Student: The site's most distinctive residue is a methionine, just after the lysine that carries biotin. The target is the biotinyl-binding domain of Dictyostelium discoideum acetyl-CoA carboxylase: FSQEYDPSILRTSSPGKLVRYLVDDGSLVVKGTPFAEIEVMKMYMPLLVPEKGIIKFVLTEGSVMAPGAIIANLE

The starting design is a 76-residue minibinder: SDEEVERKLLELQEEVAQLAEKYKDSPELQEKFKDYYNLIQTQIQLLRNGMPIPEAQVDIFALPLRQKMAEDIAAQ

Here is the predicted structure of the unmutated complex.
């Protein structure tokens, strides 16, 4: 039985670098909104919000990420 | 559903493995494709541990990966 993740905690599934946020800190986002751009092995791709909420940034742009690292929260 | 997301990730991973076999005589491509394979495996393991991965996220990940692999092959 898998450990349950909290969908209000926004994590990266891939290692890499947080290049920039694509939304404003404190803004309302909906499911499927691209909220961050990440660099993975020189590939650039957006991360999508899995559920609606008010996004609150945690990780600073330019930070290196391990898989599963927290990037932001939804309130 | 998580099952559909896992199926897509496994299919993408198999695609990488088939390309690695096709280009087995290139040490440079083998190193790159091993890294891509492991990248996908990490996502599969997180999904199996309960981390939510939106289905559209897999499609968005697959496009640049396929493009990157094509570029890697062409650079040989």
């Amino acid at each position: 039985f898998s450990q349950e993740y909290d969908p209000s905690i926004l994590r990266t599934s891939s290692p890499g670098k947080l290049v920039r946020y694509l939304v404003d800190d404190g803004s309302l986002v909906v499911k499927g909104t691209p909220f961050a751009e990440i660099e993975v092995m020189k590939m650039y791709m957006p991360l999508l919000v899995p559920e609606k909420g008010i996004i609150k940034f945690v990780l600073t742009e330019g930070s290196v990420m391990a898989p599963g690292a927290i990037i932001a929260n939804l309130e | 559903s998580d099952e559909e997301v896992e199926r897509k990730l496994l299919e993408l991973q198999e695609e990488v493995a088939q390309l690695a076999e096709k280009y087995k005589d290139s040490p440079e491509l083998q190193e790159k494709f091993k890294d891509y394979y492991n990248l996908i495996q990490t996502q599969i393991q997180l999904l199996r541990n309960g981390m939510p991965i939106p289905e559209a996220q897999v499609d968005i990940f697959a496009l640049p990966l396929r493009q990157k692999m094509a570029e890697d092959i062409a650079a040989q």

Tutor: Every structure and outcome here is a computed prediction, plausible but unverified by measurement.

Student: The first mutant has P54W and Q57F. The binder's loop Pro54 touches target Leu48 and Pro50. Its Gln57, in helix 3, touches target Leu47 and hydrogen-bonds to the backbone of Pro46 and Leu48. Would this mutant outcompete the start?

Tutor: No, plausibly it would lose badly. Trp54 adds target Lys31, Gly32 and Val49, while Phe57 meets Met45 and Leu47 but cannot make those hydrogen bonds. Their loss may be the cost, though neither mutation is isolated.

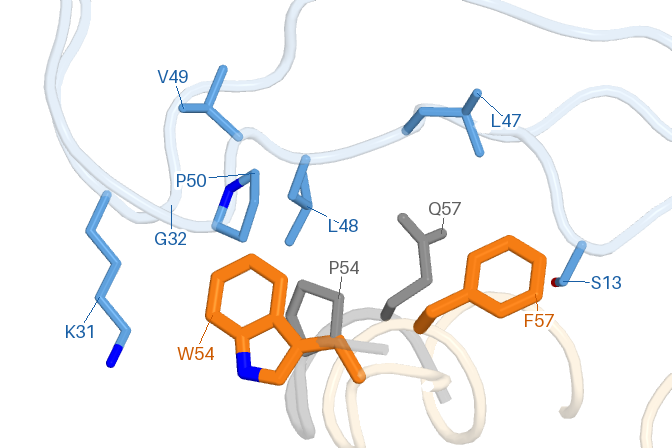
P54W and Q57F near target Lys31, Leu47, Leu48 and Pro50, with old side chains gray, new ones orange and target residues blue. The close-ups each come from a single predicted structure, whose polar contacts are dashed; the text counts only contacts that most of the models share.

Student: How does P54L alone, at that proline beside target Leu48 and Pro50, alter the interaction?

Tutor: The predicted interaction is enhanced. Leu54 keeps both contacts and adds target Lys31, probably because its longer nonpolar side chain reaches further. This becomes the working design.

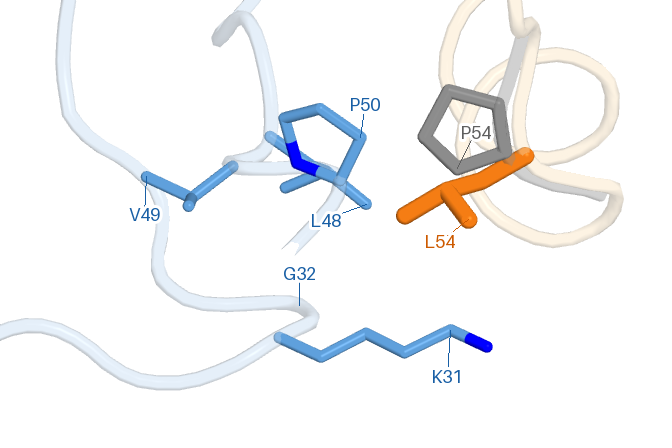
P54L near target Lys31, Leu48 and Pro50.

Student: Binder Met51 lies against target Arg11, Thr12 and Ser13, while binder Phe61 and Leu65 touch target Met45 and Met43 respectively. Would M51T, F61I and L65W be worth keeping?

Tutor: No, modelled binding declines sharply. Ile61 keeps target Met45 and Trp65 touches both methionines, but Thr51 has no lasting contact. A short polar residue may leave the binder's loop unsupported, although the other mutations could share the blame.

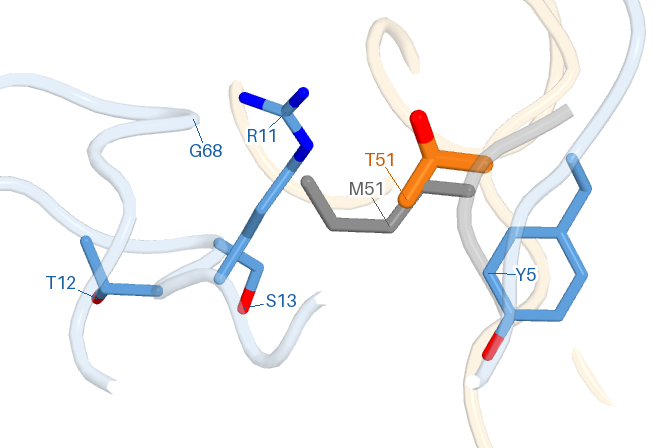
M51T near target Arg11, Thr12 and Ser13.

Student: In helix 3, Ile60 touches target Pro46 and Leu48, and Pro64 touches target Met43 and Met45. Do I60W and P64I impair binding?

Tutor: No, they improve predicted binding, and both join the working design. Trp60 touches only target Pro46, Ile64 keeps both methionines, and Leu54 loses target Lys31 and Leu48. The contacts don't explain the gain; removing a proline may steady the helix.

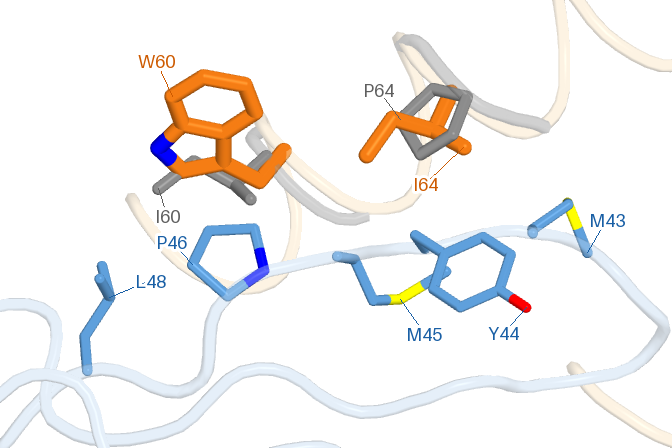
I60W and P64I near target Met43, Met45 and Pro46.

Student: Characterise the outcome of K34S, W60I and I64M. Lys34, in helix 2, has no stable target contact; Trp60 rests on target Pro46, and Ile64 on the two methionines.

Tutor: Essentially unchanged predicted binding, so the working design stays. Ile60 touches target Met45, Pro46 and Leu48, Met64 keeps the methionines, and Ser34 remains unengaged. Tryptophan looks dispensable, hinting that the earlier gain comes from replacing the proline.

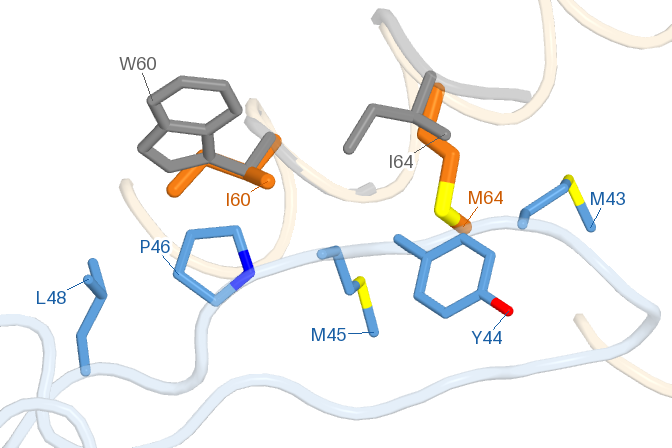
W60I and I64M near target Met43, Met45, Pro46 and Leu48.

Student: Binder Gln43, in helix 2, touches target Ser13, and Ile64 sits on the methionine pair. Would a mutant with Q43M and I64K outcompete the working design?

Tutor: Plausibly not; they look evenly matched, and neither mutation is kept. The binder's new Met43 still touches target Ser13. Lys64 retains the pair and adds target Tyr44, its hydrocarbon stem perhaps standing in for isoleucine.

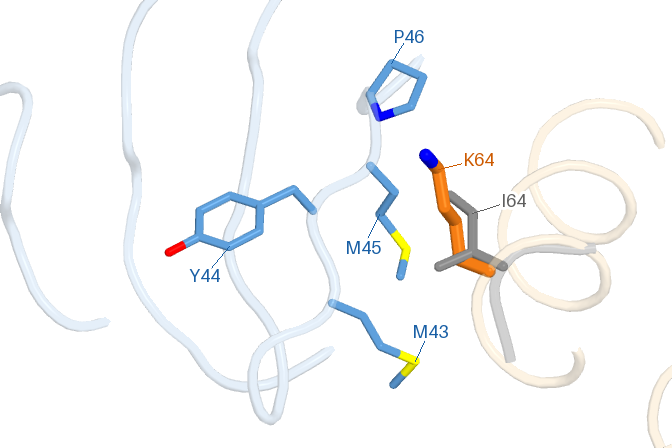
I64K near target Met43, Tyr44 and Met45.

Student: How does I64V, shortening the side chain over target Met43 and Met45, alter the interaction?

Tutor: It leaves the modelled interaction about the same, so Ile64 stays. Valine reaches both methionines, suggesting that isoleucine's extra carbon adds little.

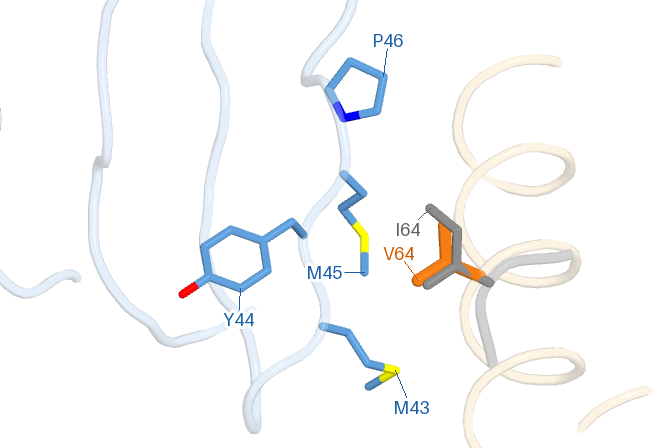
I64V near target Met43 and Met45.

Student: The binder's loop Pro52 touches target Tyr5, and its Leu65 touches target Met43. Would P52Y and L65F be worth keeping?

Tutor: No, computed binding declines. Phe65 keeps its partner, but Tyr52 shifts to target Pro50, which binder Leu54 no longer touches. Losing proline's rigidity may rearrange the loop, though Phe65 could also contribute.

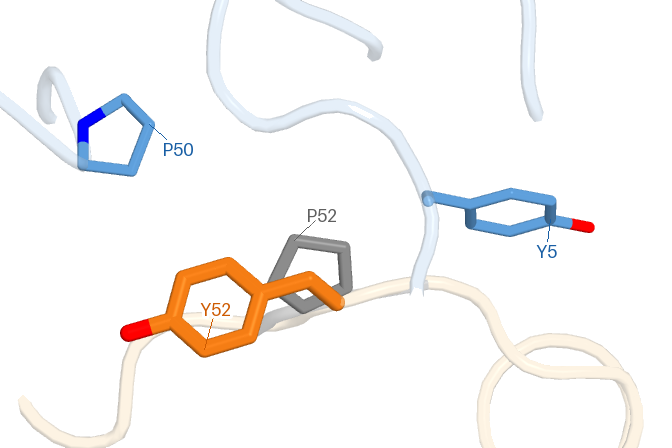
P52Y near target Tyr5 and Pro50.

Student: Ala17, in helix 1, has no regular target contact. Leu46, in helix 2, touches target Ser13 and Pro67, and Met51 touches target Tyr5, Arg11, Thr12 and Ser13. Do A17K, L46A and M51V impair binding?

Tutor: No, they slightly improve predicted binding, and all three are carried forward. Lys17 stays unengaged, Ala46 keeps target Ser13, and Val51 keeps Arg11 and Ser13. Binder Pro52 gains target Pro7 and Pro50, and Leu54 regains target Lys31, although Gln57 loses its bond to target Pro46. Smaller side chains may let the loop settle, but no single mutation can take the credit.

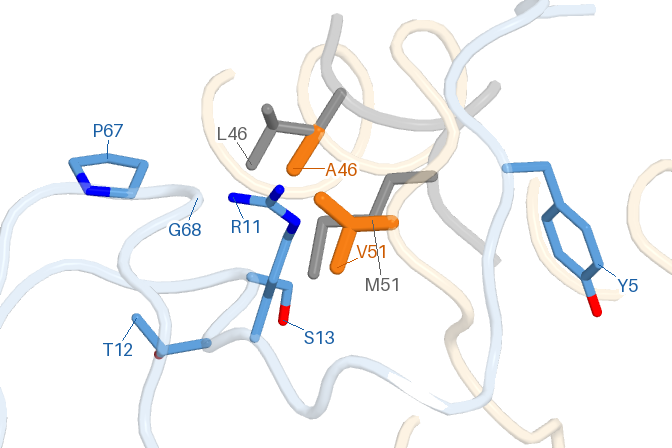
L46A and M51V near target Arg11, Ser13 and Pro67.

Student: Binder Ile64 and Leu65 both touch target Met43, with Ile64 also on Met45. What is the outcome of I64Y and L65Y?

Tutor: Little change in expected binding, so neither is adopted. Tyr64 lies against target Tyr44, Met45 and Pro46, and Tyr65 against Met43. This patch seems to accommodate rings without rewarding them.

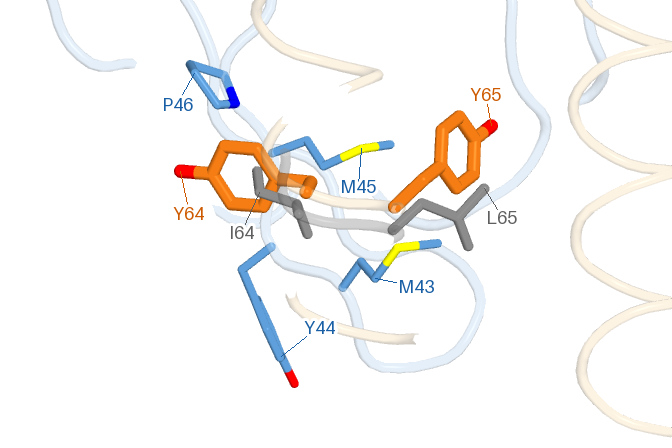
I64Y and L65Y near target Met43, Tyr44, Met45 and Pro46.

Student: Binder Val51 touches target Arg11 and Ser13, and Ile64 the methionine pair. Would V51M with I64M outcompete the working design?

Tutor: Plausibly not; they look level, and the working design stands. Met51 adds target Thr12 and Met64 adds target Tyr44, while contacts elsewhere with target Tyr5, Ser13 and Pro15 drop away. Gains and losses may cancel.

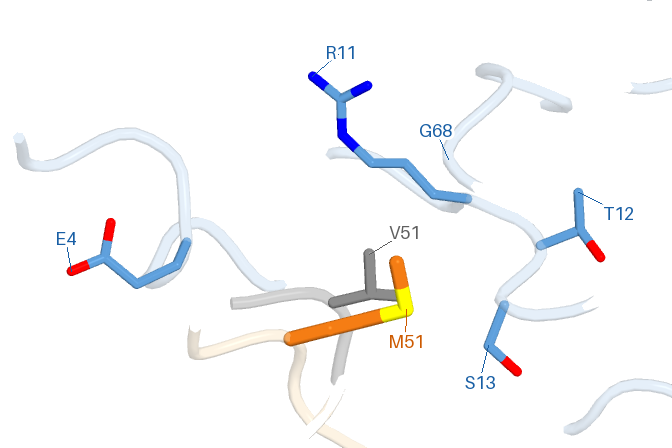
V51M near target Arg11, Thr12 and Ser13.

Student: Binder Gln57 touches target Leu47 and Leu48, hydrogen-bonding to the latter's backbone. How does Q57W alter the interaction?

Tutor: The predicted interaction is diminished, so Gln57 stays. Trp57 keeps both leucines, adds target Ser14 and Met45, and bonds to the backbone of Pro46 instead of Leu48. The binder's loop loses target Arg11, Pro7 and Pro50. As with Phe57, a bulky ring probably fits this strand less well than a slim amide that can both donate and accept hydrogen bonds.

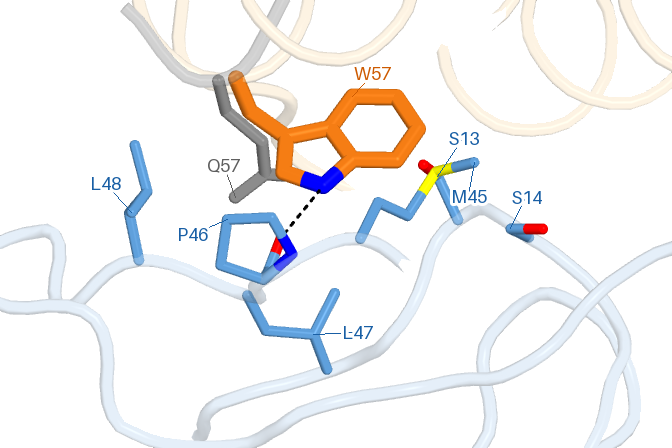
Q57W near target Ser14, Met45, Pro46, Leu47 and Leu48.

Student: Leu39, in helix 2, touches target Pro15, Val40 and Met41, and Val51 touches target Arg11 and Ser13. Would L39W and V51N be worth adopting?

Tutor: No, expected binding declines. Trp39 loses target Pro15, gains Met45 and hydrogen-bonds to Ser14, while Asn51 leaves its partners to bond with target Phe1's backbone. Helix 2 loses other contacts too. Crowding at 39, polarity at 51, or both could be responsible.

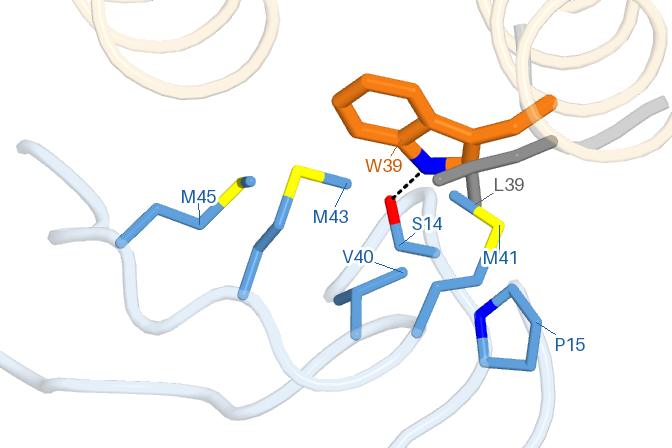
L39W near target Ser14, Pro15, Val40 and Met41.

Student: The binder's loop Ile53 touches target Ser13, and Lys68, in helix 3, touches target Met43. Do I53Y and K68W impair binding?

Tutor: Yes, predicted binding is severely impaired, and both are dropped. Trp68 spreads over target Val40, Met41 and Met43, but binder Tyr53, Ala46 and Val51 all lose target Ser13. Binder Lys32 also nears the like-charged target Lys42. Either ring might tilt the binder out of position.

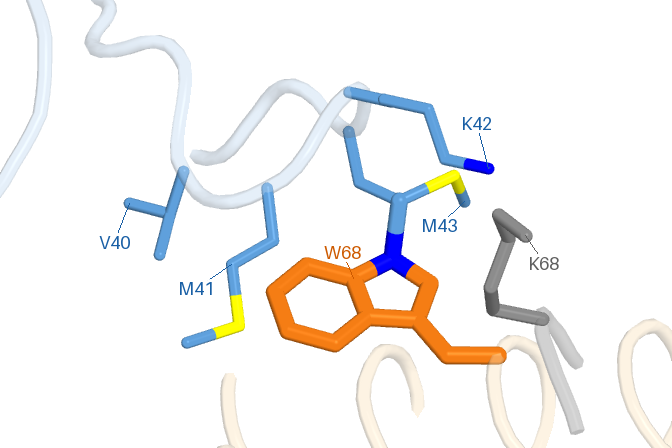
K68W near target Val40, Met41, Lys42 and Met43.

Student: Which design is best overall?

Tutor: The one carrying A17K, L46A, M51V, P54L, I60W and P64I, predicted to bind far better than the start, with a confidently modelled interface: SDEEVERKLLELQEEVKQLAEKYKDSPELQEKFKDYYNLIQTQIQALRNGVPILEAQVDWFALILRQKMAEDIAAQ

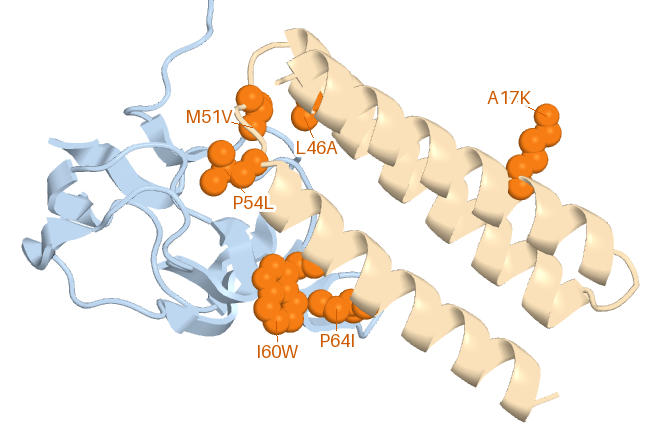
The final complex, with the target pale blue, the binder pale orange and side chains that differ from the start as orange spheres.

Student: What does this target want from a binder?

Tutor: The predictions favor nonpolar cover for its methionines: binder Leu39 against target Pro15, Val40 and Met41, and binder Phe61, Ile64, Leu65 and the stem of Lys68 over target Met43 and Met45. Position 64 accepts varied replacements for proline, and 60 seems to take isoleucine or tryptophan. At 57 they favor glutamine, bonded to the backbone of target Leu48.

Around target Ser13, alanine suffices at binder position 46. In the binder's loop they favor valine or methionine at 51, proline at 52, isoleucine at 53 and, most directly supported, leucine at 54. They disfavor aromatic rings at 57 and, judging only from combined mutations, short polar residues at 51 and large rings at 39, 52, 53 and 68.